Edits to a nanobody against a Vibrio MarR family regulator

The starting design was a nanobody modelled against a MarR family winged helix-turn-helix transcriptional regulator from Vibrio, which it contacted mainly through CDR2, CDR3 and the framework. All structures and outcomes here are computed predictions, unverified by experiment.

Target: MAPKSVDTIIEQLHNEIPEVEILATEVIARMIRIAKKLDVELGALHKQYGLKKGEFDVIATLRRAGKPYQLTPTELLNSLLLTSGAMTNRLDRLEGKGLIKRTHSQSDRRSIIVELTKCGYQLFDEMFDENIELQKRLVSSVENKEQLNHLLKSWEI

Starting nanobody: EVQLVESGGGLVEAGGSLRLSCVASGLSLEGVLVAWFRQVPGQEREFVSHILRKDDFIYYADSVKGRFTISRDNAKNAMYLQMNELKPDDTAVYYCAAKERRRRSSTTVEINDFWGQGTQVTVSS

This is the structural model for those sequences.
């Protein structure tokens, strides 16, 4: 059975509590449903390449950093807005796959450097065009993408 | 028309070996990404191994690393999966796959996925 639509949920709420303005509730419900759908669709693509949740994001972040494709775990955390525990798990799995490596910093031997391997670089290269084309399809129903992006940029939480 | 045809599946005792083959027609496997996946009924397809397009980098799922070896033979337009030290958990339908990229314009890349029909591998305890 498919999940109930946002329209149905909002109609039910309006019928039970008609005295309350619920536009904010509707906006949040739609955003949550869209975010879940996007996560599923992007995750399915990444899974086709043997990557678990968030692993592509680590690879992409290292790739965007430019040569030599290295970042500290702290720099990665800041870029990905992750907890340190979630990051450690992802790094362990990615290193086990040979997609990244961790070495000691030359300038500070207590600190660890995370580097994208040649295999990790090539995997990103294989995935990039396909990931972009999927993103284009996922937003294709939005008629005015620039306006949507403007509204999202202004949305402070 | 592109076709990928798997063969080499069958029943094998735990600890045994099998070699899967996948022969392509209508598509050259040279210079494309080639892969093996597997599927247990009621579960999603699971990544097994890739040969990446450039420099033939090879990448395995953790569950098969050290036991399985993927290879490609461009002269025969075929790819292979050598499966050693097989376990009951390796029981699945195995699919070969290829990903073709074609640049249609400066801003458009067409990506085509091709899948074989699958070959059953059954590992008895």
């Amino acid at each position: 059975m498919a999940p109930k639509s946002v329209d149905t949920i909002i109609e039910q709420l309006h019928n039970e509590i008609p005295e309350v303005e619920i536009l904010a509730t509707e906006v949040i419900a739609r955003m949550i449903r869209i975010a879940k759908k996007l996560d599923v669709e992007l995750g399915a693509l990444h899974k086709q390449y043997g990557l678990k949740k968030g692993e592509f994001d680590v690879i992409a972040t290292l790739r965007r950093a430019g040569k030599p494709y290295q970042l500290t775990p702290t720099e990665l955390l800041n870029s990905l807005l992750l907890t340190s525990g979630a990051m450690t798990n992802r790094l362990d799995r990615l290193e086990g796959k040979g997609l990244i490596k961790r070495t000691h910093s030359q300038s500070d031997r207590r600190s660890i450097i995370v580097e994208l391997t040649k295999c990790g670089y090539q995997l990103f290269d294989e995935m990039f065009d396909e990931n972009i084309e999927l993103q284009k399809r996922l937003v294709s129903s939005v008629e005015n993408k620039e306006q949507l992006n403007h509204l999202l940029k202004s949305w402070e939480i | 028309e592109v076709q990928l045809v798997e063969s080499g599946g069958g029943l094998v005792e735990a600890g045994g070996s099998l070699r899967l083959s996948c022969v392509a027609s209508g598509l050259s496997l040279e210079g494309v990404l080639v892969a093996w996946f597997r599927q247990v009924p009621g579960q999603e397809r699971e990544f097994v191994s890739h040969i990446l397009r450039k420099d033939d980098f090879i990448y395995y799922a953790d569950s098969v690393k050290g036991r399985f070896t993927i290879s490609r033979d461009n002269a025969k337009n075929a790819m292979y999966l050598q499966m050693n030290e097989l376990k009951p958990d390796d029981t699945a339908v195995y699919y070969c796959a290829a990903k073709e990229r074609r640049r249609r314009s400066s801003t458009t890349v067409e990506i085509n996925d091709f899948w074989g029909q699958g070959t059953q591998v059954t590992v008895s305890s």

Numbering is sequential along each chain, not by an antibody scheme. CDR2 lay along the target helix bearing Gln122, Leu123 and Glu126, and CDR3 faced that helix's acidic Asp129 and Glu130. The framework met the target's Lys47 to Gly50. Each mutant was built on, and compared with, the best design so far, the current lead.

1. Leu52→His, in CDR2, was predicted to diminish binding. Leucine had rested against the target's Gln122, Leu123 and Glu126. Histidine hydrogen-bonded to the Gln122 backbone but lost Leu123, while the binder's Arg53 lost its backbone hydrogen bond to Glu126. A polar ring probably suited this partly greasy spot less well.

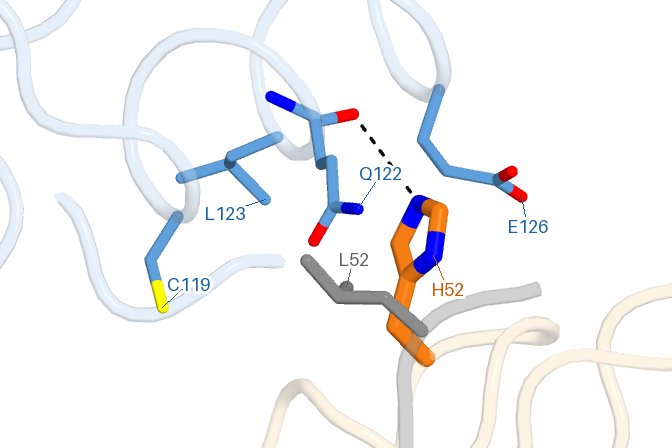
Leu52→His beside target Gln122, Leu123 and Glu126, with the old side chain gray, the new one orange and target residues blue. Only one of the repeated predictions is pictured each time, with dashes for its possible hydrogen bonds; the discussion ignores those that don't recur across predictions.

2. With Leu52→Gly/Val109→Pro, predicted affinity fell. The model could not place this mutant reliably. Glycine removed the side chain facing the target's Leu123, and proline constrained CDR3 where valine had touched the target's Asp129, so either could have been responsible.

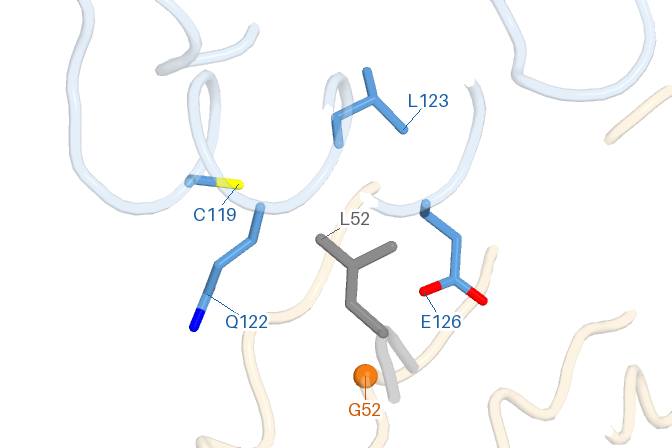
Leu52→Gly near target Gln122, Leu123 and Glu126.

3. Leu33→Gly, in CDR1, was predicted to improve binding, and became the current lead. Leucine had leaned on the target's Glu126, whereas glycine made no lasting contact. New hydrogen bonds linked the binder's Lys54 backbone to Glu126 and its Lys99 to the target's Gln48. Removing greasy bulk beside a carboxylate may have let neighbouring loops settle.

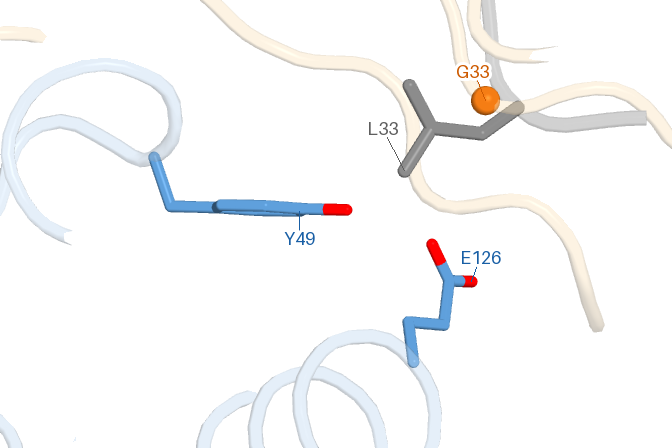
Leu33→Gly with target Tyr49 and Glu126.

4. Leu52→Phe was predicted to boost binding and was carried forward. The ring met the same target residues as leucine: Gln122, Leu123 and Glu126. Although the Lys54 bond disappeared, the binder's His50 and Arg53 gained hydrogen bonds to the backbones of target Gln48 and Glu126, respectively, and Arg53 formed a salt bridge with Asp129. The benefit may have come from how the ring positioned its neighbours.

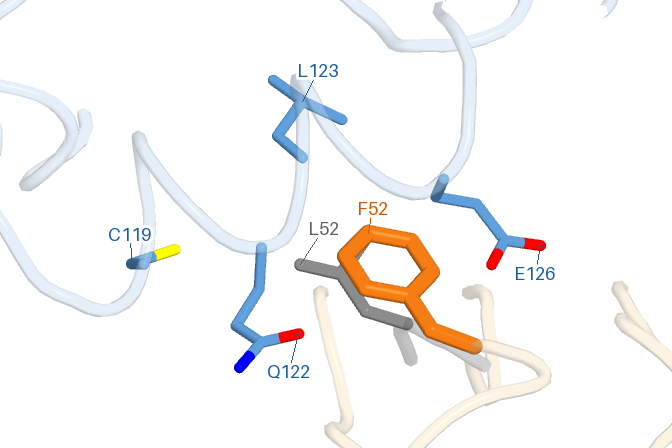
Leu52→Phe against target Gln122, Leu123 and Glu126.

5. Asp55→Tyr, in CDR2, was predicted to be deleterious. Tyrosine lay against the target's Gln122, which aspartate had only grazed, and the binder's Arg103 paired with the target's Asp129. However, the bonds just gained by His50 and Arg53 vanished, suggesting that the bulky ring shifted CDR2.

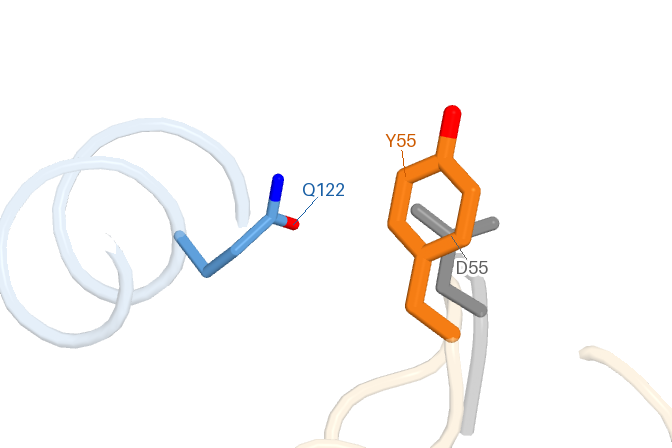
Asp55→Tyr next to target Gln122.

6. Predicted affinity dropped with Phe57→Tyr/Arg101→Glu. In CDR2, tyrosine kept the target's Cys119 and Gln122 but lost Lys118. In CDR3, arginine had formed salt bridges with the target's Asp129 and Glu130, and glutamate put a negative charge beside both. Repulsion was the likelier cause, though neither edit was tested alone.

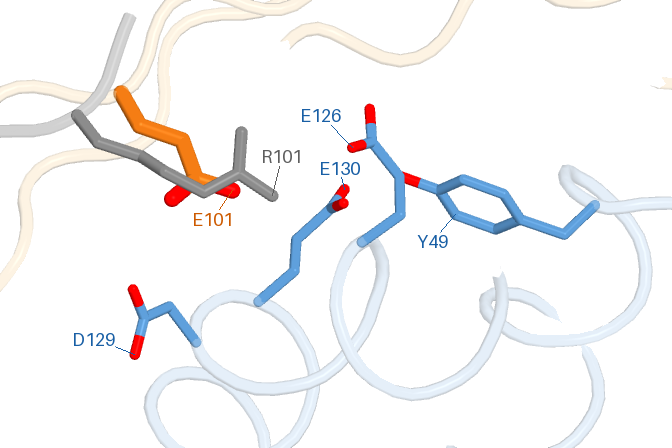
Arg101→Glu facing target Glu126, Asp129 and Glu130.

7. Phe52→Val/Arg103→His was predicted to be beneficial, and this pair went into the current lead. Valine touched only the target's Gln122, and CDR3 position 103 had no stable contact before or after. The binder's His50 switched its hydrogen bond from target Gln48 to Glu126, Asp55 gained one to Gln122, and Arg53 lost its salt bridge with Glu126. A smaller residue at 52 may have made room for this rearrangement, but the credit could not be divided between the edits.

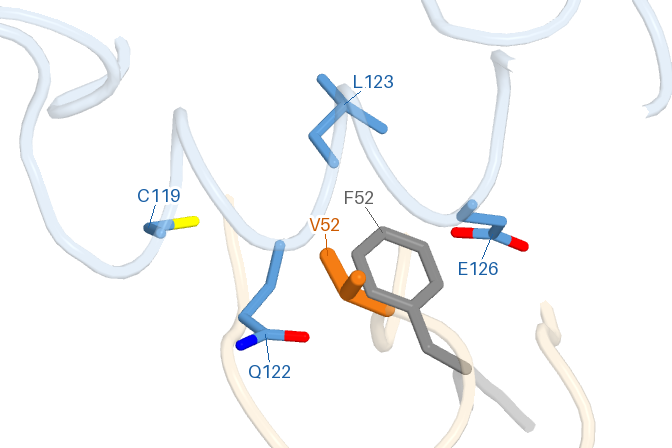
Phe52→Val beside target Gln122, Leu123 and Glu126.

8. Val52→Leu/Asp55→Thr was predicted to impair binding. Leucine reached the target's Leu123 again, but threonine touched Gln122 without aspartate's hydrogen bond. Farther away, the binder's Thr107 and Val109 lost backbone hydrogen bonds to the target's Lys136 and Glu133. The added nonpolar contact apparently did not make up for these losses.

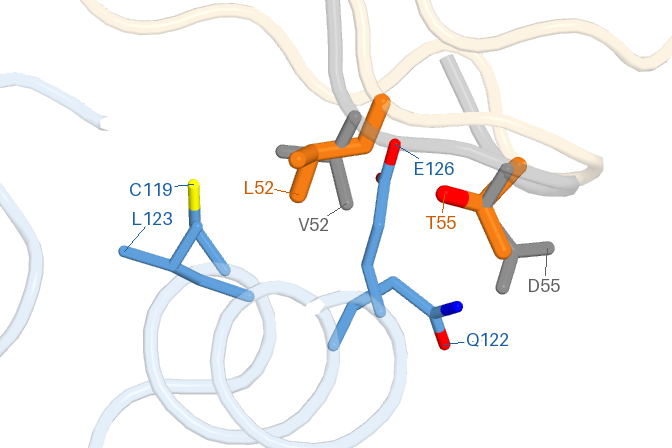
Val52→Leu/Asp55→Thr near target Gln122 and Leu123.

9. Tyr59→Phe, in CDR2, was predicted to diminish binding sharply. Tyrosine had nestled among the target's Tyr49, Lys97, Leu99 and Leu123 while hydrogen-bonding to the Tyr49 backbone. Phenylalanine lost that bond and the Leu99 contact, and the binder's Val109 lost its bond to the target's Glu133. Since only a hydroxyl was removed, that group probably anchored the ring.

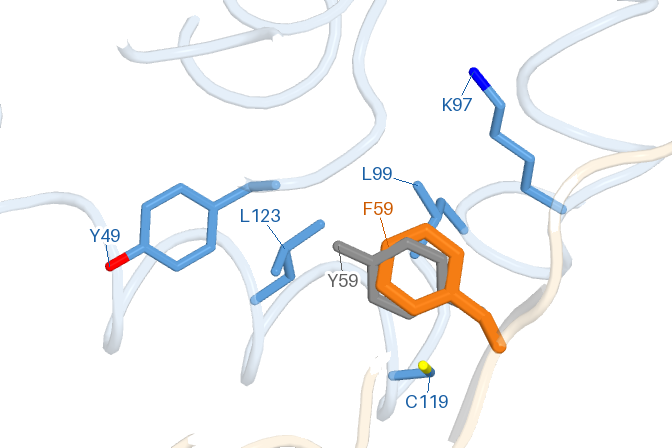
Tyr59→Phe among target Tyr49, Lys97, Leu99 and Leu123.

10. Asp113→Glu, in CDR3, was predicted to be neutral and was not kept. Aspartate had sat near the like-charged target Glu130, while glutamate merely brushed Gln48. Any relief may have been offset by the binder's Lys99 losing contact with the target's Tyr49.

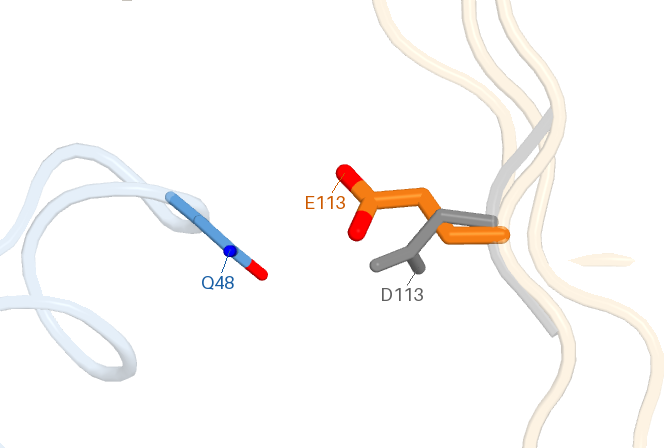
Asp113→Glu near target Gln48.

11. Predicted affinity fell steeply with Asp55→Glu/Tyr59→Ile. Glutamate still touched the target's Gln122, but without a hydrogen bond. Isoleucine kept the target's Lys97, Leu99 and Leu123 yet lost Tyr49 entirely. This fitted a need for the tyrosine hydroxyl, although the edit at 55 may have contributed.

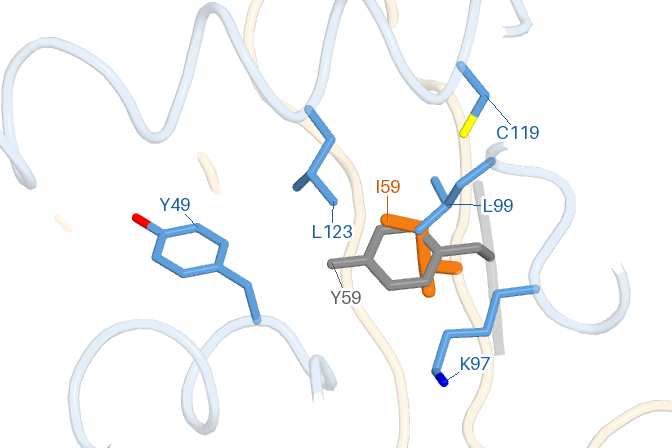
Tyr59→Ile with target Tyr49, Lys97, Leu99 and Leu123.

12. Phe57→Trp was predicted to impair binding. Both rings lay against the target's Lys118, Cys119 and Gln122, so the contacts did not explain the decline.

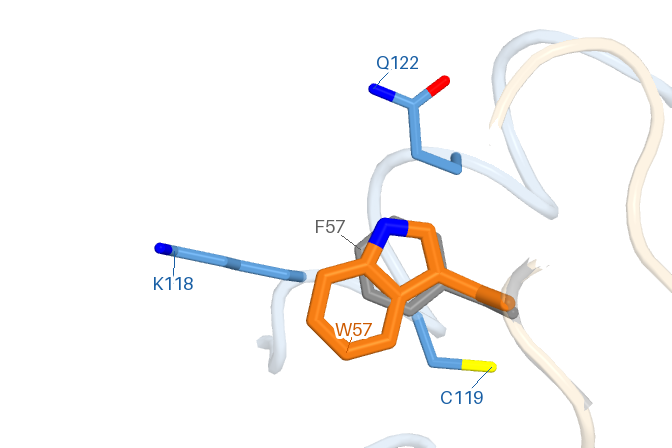
Phe57→Trp against target Lys118, Cys119 and Gln122.

13. Asp113→Asn left predicted affinity essentially unchanged, and the current lead stood. Asparagine removed the negative charge near the target's Glu130 and only skimmed that residue and Gln48. The apparent repulsion had probably cost little.

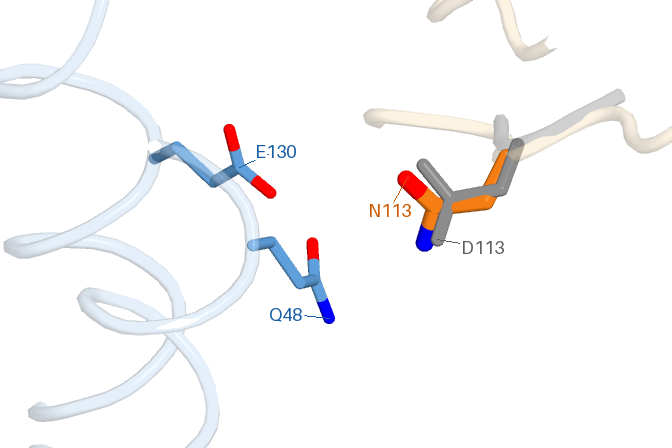
Asp113→Asn near target Gln48 and Glu130.

14. Gly33→Ile/Tyr59→Phe was predicted to be strongly deleterious. No dependable bound arrangement emerged. Isoleucine restored bulk near the target's Glu126, but Tyr59→Phe had already caused a large predicted loss alone, leaving isoleucine's share unknown.

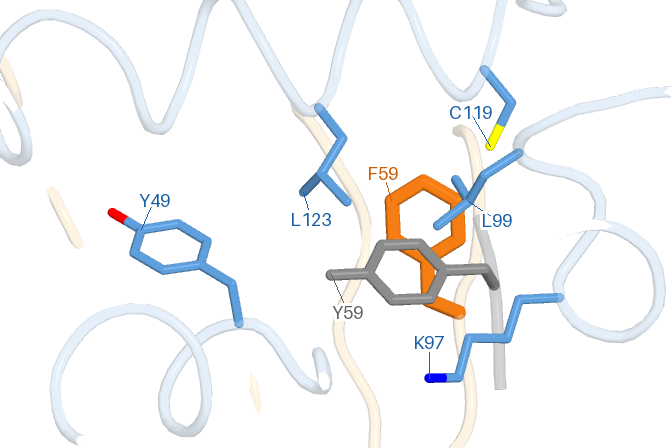
Tyr59→Phe near target Tyr49, Lys97, Leu99 and Leu123.

15. Ile58→Tyr/Lys99→Tyr was predicted to diminish binding greatly. The mutant's placement was too uncertain to assign contacts. Ile58, in CDR2, had only grazed the target's Cys119, whereas Lys99, in CDR3, had hydrogen-bonded to Gln48, touched Tyr49 and formed a salt bridge with Glu130. Losing that positive charge was a plausible cause, though it was not isolated.

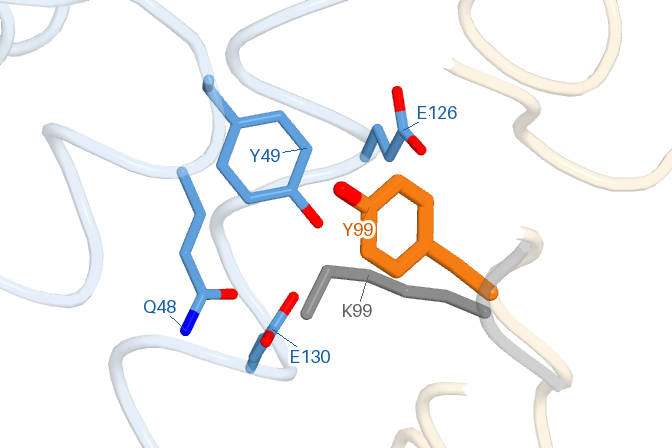
Lys99→Tyr, laid onto the earlier design's pose, with target Gln48, Tyr49 and Glu130.

16. With Ile58→Ala/Tyr59→Phe, predicted affinity fell. Alanine made no lasting contact, and phenylalanine kept the target's Tyr49 and Leu123 but lost the backbone hydrogen bond, Lys97 and Leu99. The decline was milder than with Tyr59→Phe alone, perhaps because the binder's Lys54 gained a salt bridge with the target's Asp125 and Val52 reached Leu123.

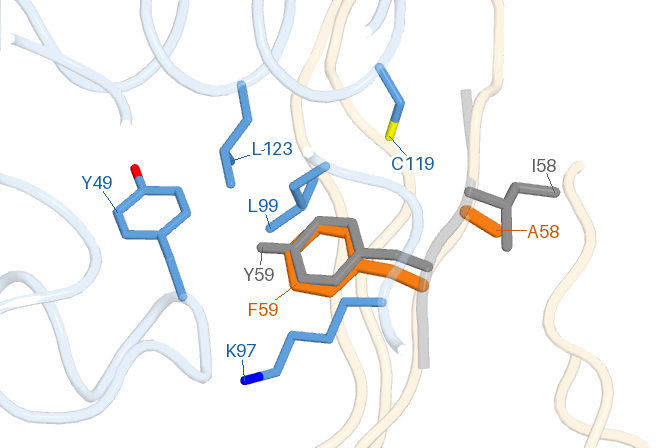
Ile58→Ala/Tyr59→Phe near target Tyr49, Cys119 and Leu123.

The best design overall was mutant 7, carrying Leu33→Gly/Leu52→Val/Arg103→His relative to the start. It was predicted to improve binding greatly over the starting design, with a confidently modelled interface.

Final nanobody: EVQLVESGGGLVEAGGSLRLSCVASGLSLEGVGVAWFRQVPGQEREFVSHIVRKDDFIYYADSVKGRFTISRDNAKNAMYLQMNELKPDDTAVYYCAAKERRHRSSTTVEINDFWGQGTQVTVSS

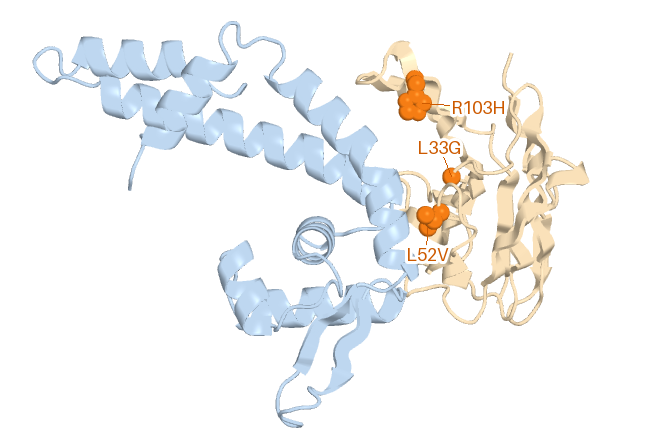
The final complex, with the target pale blue, the binder pale orange and side chains that differ from the start as orange spheres.

For this target, the predictions favored tyrosine at binder position 59 most clearly, with its ring in a largely nonpolar patch and its hydroxyl bonded to the target's Tyr49 backbone. They also favored Phe57 against the target's Lys118, Cys119 and Gln122, Asp55 hydrogen-bonded to Gln122, and His50 bonded to Glu126. Glycine was preferred to leucine at 33. Position 52 did best with a nonpolar residue: phenylalanine outperformed leucine, and valine did better still when paired with His103.

The target's acidic Glu126, Asp129 and Glu130 appeared to want positive partners such as the binder's Lys99 and Arg101, though these were only replaced alongside other edits. The framework's Phe37, Glu44, Phe47 and Lys65 stayed in contact but were untested, and position 113 tolerated both substitutions tried. The predictions argued against removing the hydroxyl at 59, against histidine at 52, tyrosine at 55 or tryptophan at 57, and, less certainly, against a negative charge at 101.